# Reading a minibinder's interface with a polyketide synthase carrier domain

The target is the carrier domain of highly reducing polyketide synthase 40 from Fusarium pseudograminearum.

Target sequence: EALDAVGQAVLAELSKLTVTPVDRILPHRTLDSYGVDSLVAVELRNWVVAIVAADLSLLLIRESRSIEELIHLVAGKS

Starting minibinder: QSLREQRLVAFISPLRDYIAANLEKVNEPAFVAELDDMRDRAAREAARETGLDEDDVLREFSYYFERLLRRFRARYAYAEAAANQ

Backbone model:
């Protein structure tokens, strides 16, 4: 249940930051494939810290191999 | 490098919300000129506050803005096609 809520929130924020409809964000794809560069990655981390209250490092975000891996990391830190 | 980006993002990230609120204008030259002015001012202020080189900051903000505008234009074209055809 918490994982579902965190996962949906992460997808909604990624949709906003990458200007990608949420139903076009596929869990096995990389962040880079949706245009998450260094500045966008910082924007994502800032949101994770401020809204999800999860202390997830920028390095872990940038090393995530897929959207589903990122969601798992965020949920684990929340 | 990542500390550099952390200090810079607050100055440029409001641009996304502004474009999103004005999606129908993304192909208007006057609107693009307004965005360019906003980017230039953001870069100048960011450089002043951080001590970073203004030309370097502007280059990074321009890259961010160009990618962002491209994505919003694609989003707008898709929405127009769905609504009118």
């Amino acid at each position: 249940e918490a994982l579902d809520a965190v996962g949906q929130a992460v997808l909604a924020e990624l949709s906003k930051l990458t200007v990608t409809p949420v139903d076009r964000i596929l869990p096995h794809r990389t962040l880079d494939s949706y245009g998450v560069d260094s500045l966008v990655a910082v924007e994502l981390r800032n949101w994770v810290v401020a809204i999800v209250a999860a202390d997830l490092s920028l390095l872990l975000i940038r090393e995530s191999r897929s959207i589903e891996e990122l969601i798992h990391l965020v949920a684990g830190k929340s | 490098q990542s500390l550099r980006e952390q200090r810079l993002v607050a100055f440029i990230s409001p641009l996304r919300d502004y474009i999103a609120a004005n999606l129908e204008k993304v192909n208007e030259p006057a609107f693009v000129a307004e965005l360019d002015d906003m980017r230039d001012r953001a870069a100048r202020e960011a450089a002043r506050e951080t001590g970073l080189d203004e030309d370097d900051v502007l280059r990074e903000f321009s890259y961010y803005f160009e990618r962002l505008l491209r994505r919003f234009r694609a989003r707008y074209a898709y929405a127009e096609a769905a609504a009118n055809q």

All structures and binding effects here are computed rather than measured, and they may be mistaken.

## Helices 1 and 3 of the binder

The first variant is V9F+R71N. In the starting binder, V9 on helix 1 rests against target V42 and E43, while R71 on helix 3 touches target V19. Relative to the start, predicted binding deteriorates. The model cannot place this variant reliably, so there are no new contacts to read. Phenylalanine may crowd the interface, or asparagine may be too short to reach the target, but their effects cannot be separated. The starting design remains the current lead.

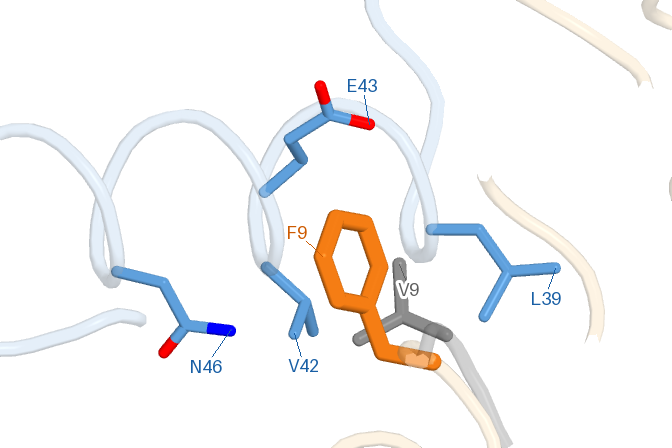
V9F beside target L39, V42, E43 and N46, with the old side chain gray, the new one orange and target residues blue. Here and below, any dashes link polar atoms that lie close in one sampled model; the text follows the consensus of the predictions, so the two can differ.

A79D changes a helix 3 alanine that has no lasting contact with the target. The model suggests that this swap leaves affinity far higher than before. D79 finds no steady partner either, although binder Y78 now leans on target R24. A negative charge may help draw this end of the helix toward that arginine, but the contacts do not fully explain so large a gain. A79D is carried forward.

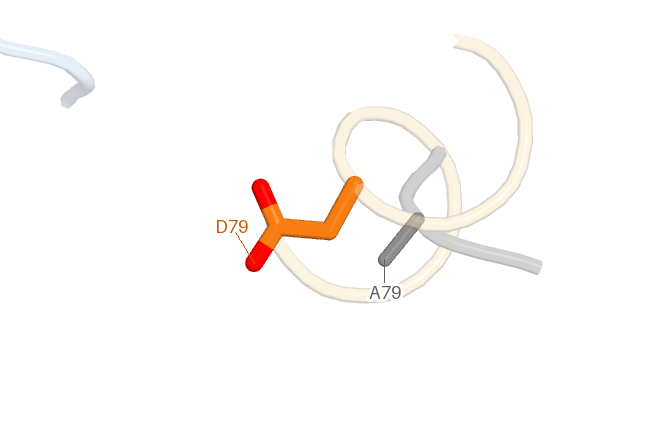
A79D, with no target residue near enough to be drawn.

E5W puts tryptophan on helix 1, where glutamate lies against target S38 and L39. The binder bearing E5W is predicted to engage the target less tightly than the current lead does. W5 keeps both neighbours, and binder V9 gains contact with L39. However, binder E60 loses target L39, Y64 loses its hydrogen bond to target E43, and R71 loses target Y34. The bulky ring probably shifts how the whole binder sits, so E5 stays.

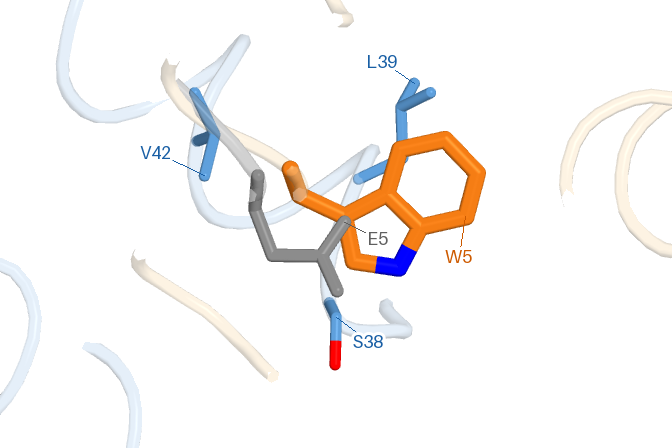
E5W beside target S38, L39 and V42.

E60D shortens a helix 3 glutamate that touches target L39. Modelling it suggests essentially unchanged binding. Aspartate keeps the charge but only grazes L39, which implies that close contact from this position contributes little. The current lead keeps E60.

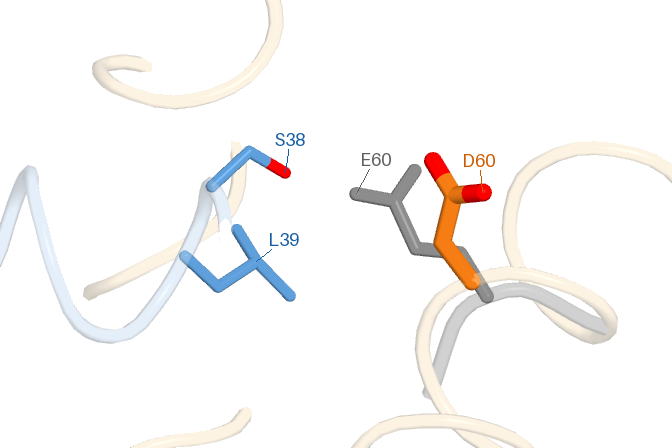
E60D with target S38 and L39.

## Facing target V19 and P21

R75Y replaces a helix 3 arginine lying against V19 and P21 in a target loop. In the prediction, the swap seems to diminish affinity. Tyrosine touches the same residues, but a salt bridge between binder D17 and target K16 disappears. A rigid ring may fit this loop less easily than a flexible chain, though the local contacts do not show why. R75 is retained.

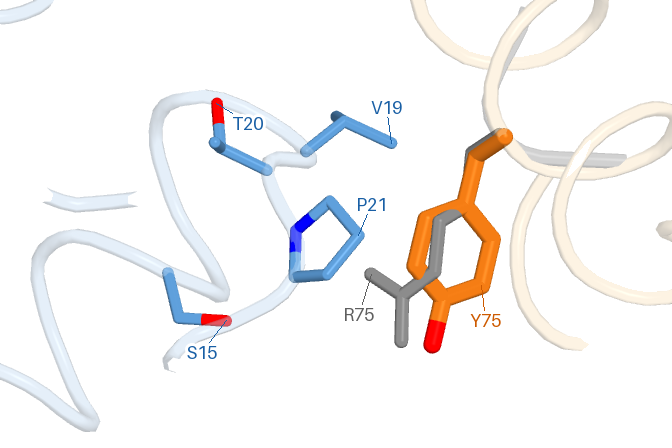
R75Y near target S15, V19, T20 and P21.

F72V trims a helix 3 phenylalanine that also meets target V19. For this variant, we'd expect binding to be stronger than the current lead's. Valine still reaches V19, and helix 1 gains contacts: binder E5 meets target V42, V9 meets target L39, and Q6 hydrogen-bonds to target N46. In exchange, binder D17, Y64 and R71 lose their respective links to target K16, E43 and V19. The smaller side chain plausibly lets the binder settle differently, a reminder to look well beyond the swapped residue. F72V joins A79D in the current lead.

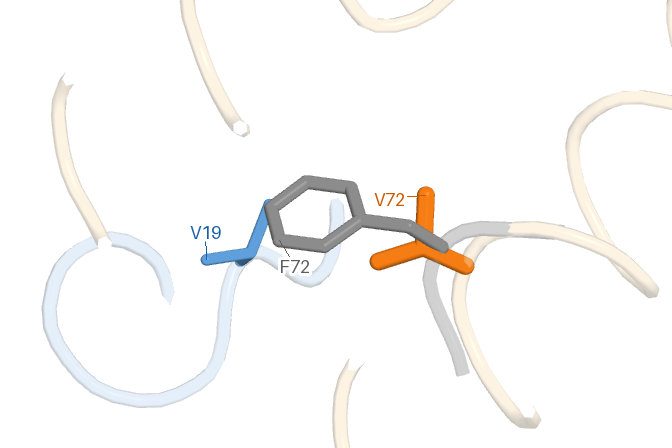
F72V beside target V19, with the old binder laid onto the new pose.

## Along the target from D37 to N46

V9I+Y64H alters both contacting helices. Binder V9 sits against target L39, V42 and E43, and binder Y64 against target D37 and V40. Relative to the current lead, computed binding improves. I9 keeps valine's neighbours, while H64 hydrogen-bonds to D37 and touches L39. Binder L8 also reaches L39, and R67 bonds to the backbone of target D32. Isoleucine's extra carbon may fill the space better, and histidine may suit a spot where an acid lies beside a hydrophobic residue. Neither swap is tested alone, and they are carried forward together.

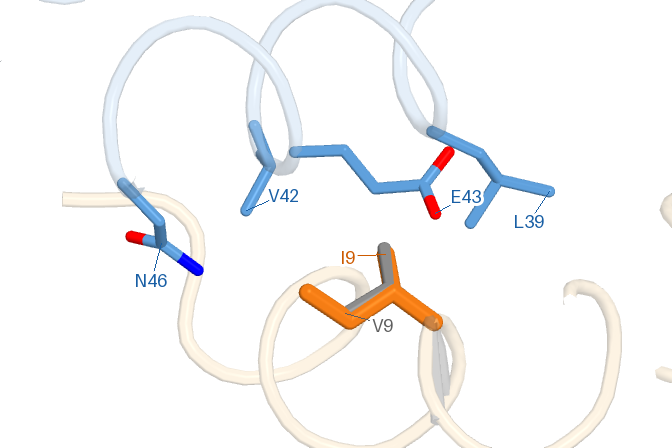
The V9I swap among target L39, V42, E43 and N46.

S2P changes a loop serine near the binder's N-terminus that only brushes target V42 and L58. The model suggests that affinity stays about where it was. Proline makes no persistent contact, and its restricted backbone is probably easy to accommodate outside the helix. The swap is not adopted.

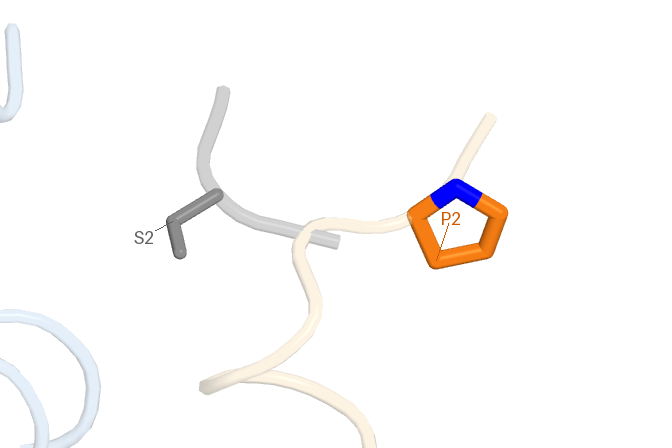
S2P, with the old binder laid onto the new pose and no target residue close enough to show.

R16W replaces a helix 1 arginine that lies along target L17 and V19 and forms a salt bridge with target E43. The binder bearing R16W is predicted to engage the target far less tightly than the current lead does. No dependable bound arrangement emerges. Arginine offers a long hydrocarbon stem for nonpolar neighbours and a positive tip for the acid; tryptophan cannot supply the charge and may be too broad for the site. R16 stays.

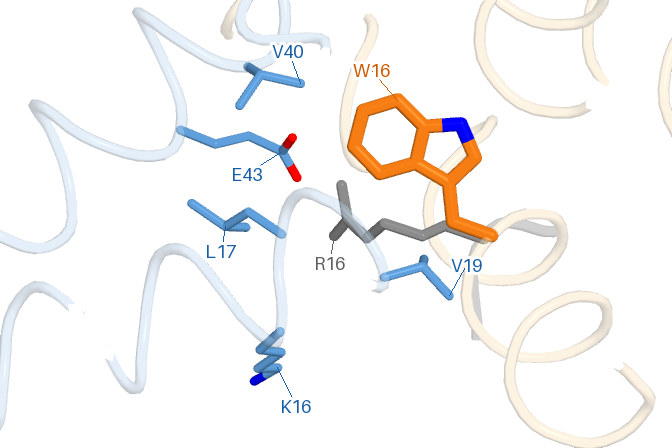
R16W laid onto the earlier design's pose, with target K16, L17, V19, V40 and E43.

## The contact face of helix 3

R71W+R75N replaces a pair of binder arginines. R71 hydrogen-bonds to target T20 and to the backbones of T18 and Y34, and also rests on Y34. R75 bonds to the backbone of target V19 and touches P21 and the similarly charged R24. Modelling the pair suggests much poorer binding. W71 keeps the T20 bond and lies against T20 and Y34, while N75 hydrogen-bonds to R24. The bonds to the backbones of T18, V19 and Y34 are gone, a plausible cost that this variant alone cannot divide between the swaps. Neither is kept.

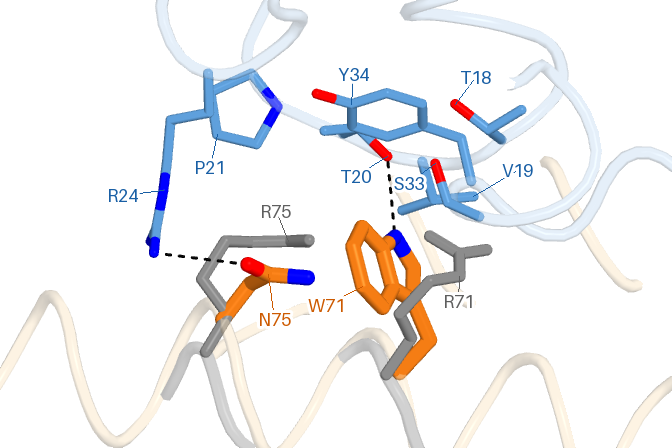
R71W+R75N with target T18, V19, T20, P21, R24, S33 and Y34.

E60W enlarges the binder glutamate that touches target L39. By the model's estimate, it seems to diminish affinity. Tryptophan also touches L39, but binder H64 no longer does. The ring may be competing with its neighbour for the same leucine, so extra hydrophobic surface need not bring any net benefit. E60 remains.

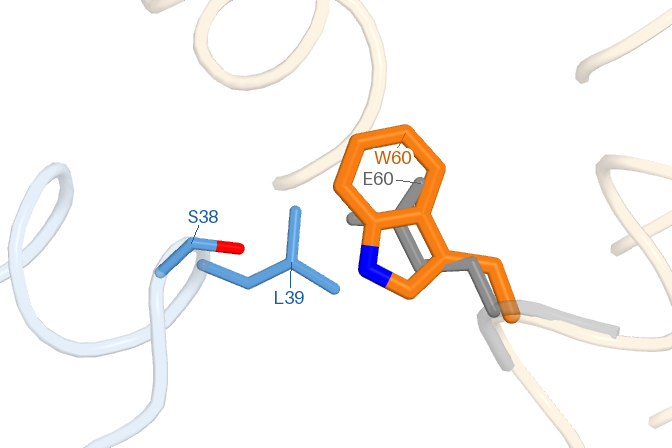
E60W next to target S38 and L39.

R71F changes only the binder arginine that bonds to target T18, T20 and Y34. For this variant, we'd expect binding to be weaker than the current lead's. Phenylalanine lies against target S33, Y34 and G35, but its side chain cannot make those hydrogen bonds. Binder R75 also loses its bond to the backbone of target V19. This site appears to favor a long hydrogen-bond donor that can reach backbone oxygens, and the current lead keeps R71.

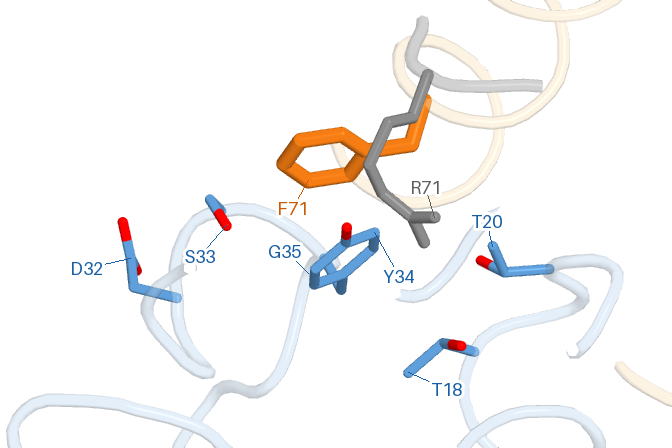
R71F among target T18, T20, D32, S33, Y34 and G35.

## The rim of the interface and beyond

Q6I replaces a helix 1 glutamine that touches target V42 and hydrogen-bonds to target N46. Relative to the current lead, predicted binding deteriorates. Isoleucine loses the bond and scarcely reaches V42. Glutamine's length and amide tip both seem useful here, even beside a hydrophobic neighbour, so Q6 stays.

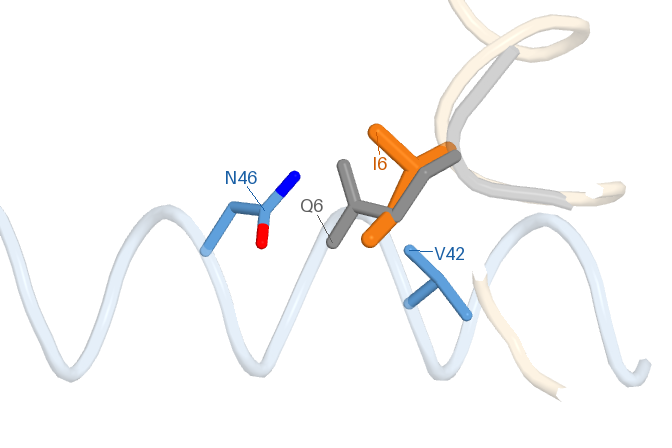
Q6I beside target V42 and N46.

R41N sits on binder helix 2, where the arginine has no regular contact with the target. The model suggests that this swap leaves affinity roughly where it was. Asparagine makes no such contact either, as fits a position outside the binding face. The current lead is unchanged.

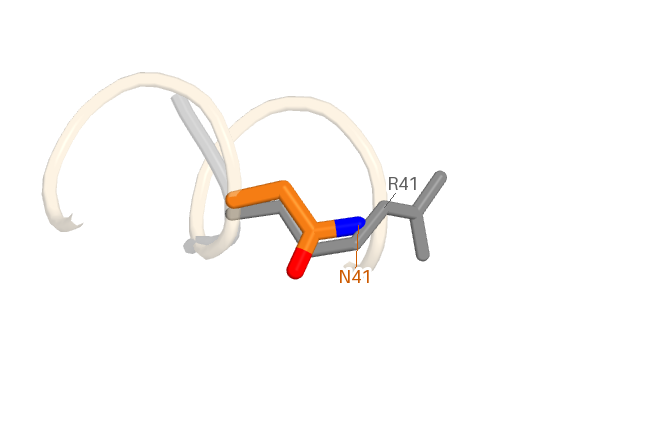
R41N, with no target residue within drawing distance.

## Around target L39 and the V19 loop

L23V+H64N pairs a swap in a binder loop with one on helix 3. L23 only skims target V19, whereas H64 bonds to target D37 and rests against L39. The binder bearing both is predicted to engage the target far less tightly than the current lead does. V23 still skims V19, but N64 hardly reaches D37 or L39, and binder I9 loses L39 as well. The contacts point toward position 64, where asparagine may be too small to replace the ring, though an effect of L23V cannot be excluded. Both swaps are set aside.

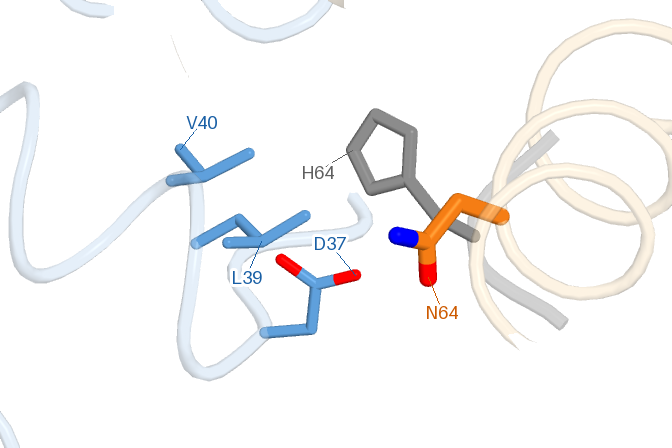
The H64N swap with target D37, L39 and V40.

P14A+R75Q changes a helix 1 proline without a steady target partner, along with the binder arginine that meets target V19, P21 and R24. Modelling this variant suggests much poorer binding. A14 likewise has no partner, Q75 retains only P21, and binder E5 loses target S38, L39 and V42. Binder R16 gains a bond to the backbone of target L17 and R67 a salt bridge to target D37, apparently without compensating. Replacing proline could reshape helix 1 and move E5, but either swap may contribute. Neither is carried forward.

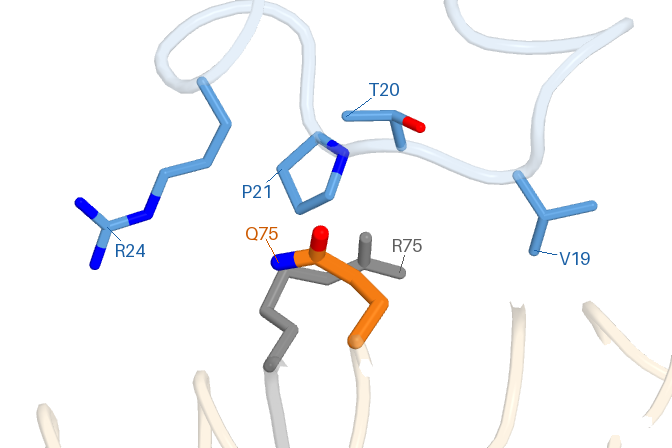
The R75Q swap near target V19, T20, P21 and R24.

R16V+E60L makes two charged binder positions hydrophobic. R16 touches target L17 and V19 and pairs with E43, while E60 touches target L39. In the prediction, the combination seems to diminish affinity sharply. The bound structure is too uncertain to yield contacts. As with R16W, losing the positive charge opposite E43 is a reasonable explanation, although the share due to E60L is unknown. R16 and E60 both stay.

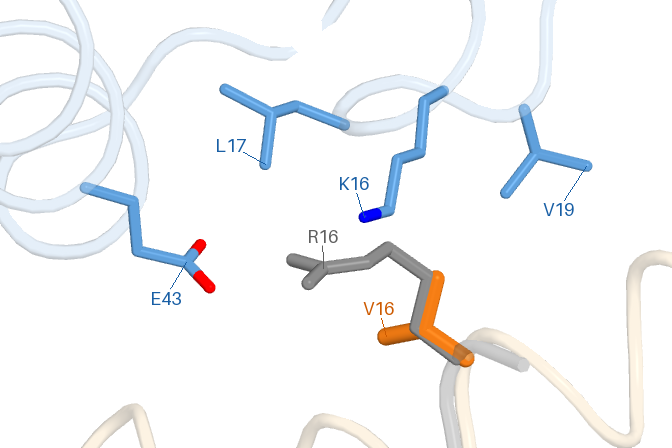
The R16V swap laid onto the earlier design's pose, with target K16, L17, V19 and E43.

R75N by itself shortens the binder arginine that bonds to the backbone of target V19 and lies against P21 and R24. For this variant, we'd expect binding about on par with the current lead's. Asparagine keeps P21 and hydrogen-bonds to R24, and binder Y76 gains contact with P21. Meanwhile binder I9 loses target V42, H64 loses target L39, and D79 loses a salt bridge to target R24. The new contacts and relief of charge repulsion may offset those losses. This also suggests that the earlier pairs involving position 75 suffer from R71W and P14A, or from the combinations, although glutamine need not behave like asparagine. R75 is retained.

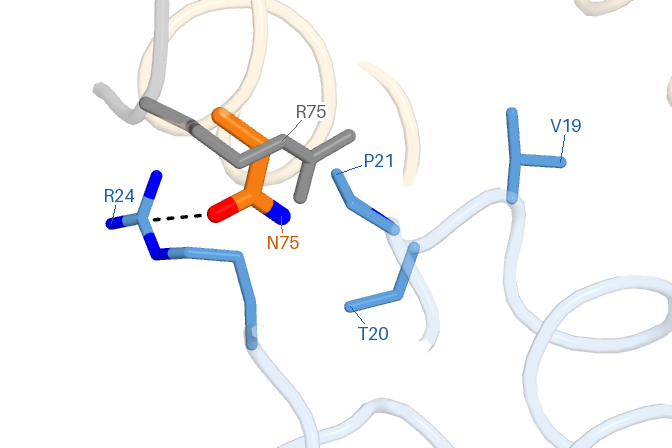
R75N beside target V19, T20, P21 and R24.

## The interface as a whole

The best design overall is V9I+Y64H+F72V+A79D, predicted to bind far better than the start and modelled with a confident interface.

Final sequence: QSLREQRLIAFISPLRDYIAANLEKVNEPAFVAELDDMRDRAAREAARETGLDEDDVLREFSYHFERLLRRVRARYAYDEAAANQ

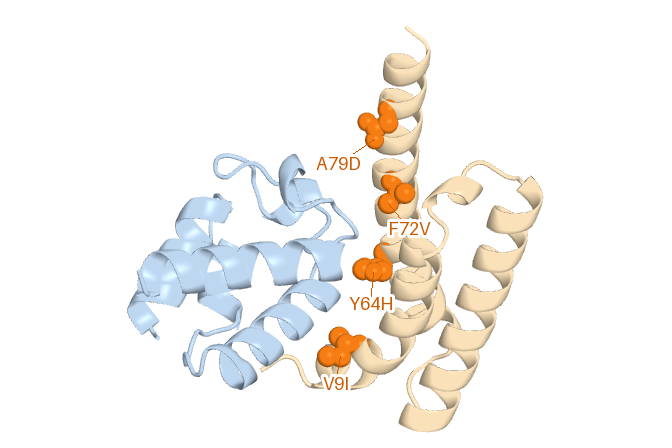
The final complex, with the target pale blue, the binder pale orange and the side chains that differ from the start as orange spheres.

The predictions favor a binder that covers target L39, V42 and V19 with moderately sized hydrophobic side chains. Binder L8, I9, I12 and F61 gather around L39, with I9 also reaching V42, while A20, L68 and V72 meet V19. Valine is preferred to phenylalanine at 72. Isoleucine at 9 is favored together with histidine at 64, whose ring touches target L39 while bonding to D37.

Around these patches, the predictions favor polar side chains that reach specific partners: arginine at 16 for target E43, arginine at 71 for target T20 and the nearby backbone, and glutamine at 6 for target N46. Aspartate at 79 gives a large predicted gain and, in the final model, pairs with target R24. Binder positions 2 and 41 tolerate the swaps tried, as 60 tolerates aspartate and 75 asparagine.

The predictions argue against stripping away the polar partners at binder positions 6, 16 and 71, and against adding aromatic bulk. Single aromatic swaps at 5, 16, 60, 71 and 75 all lower predicted binding, even where the new ring touches the same target residues as the side chain it replaces.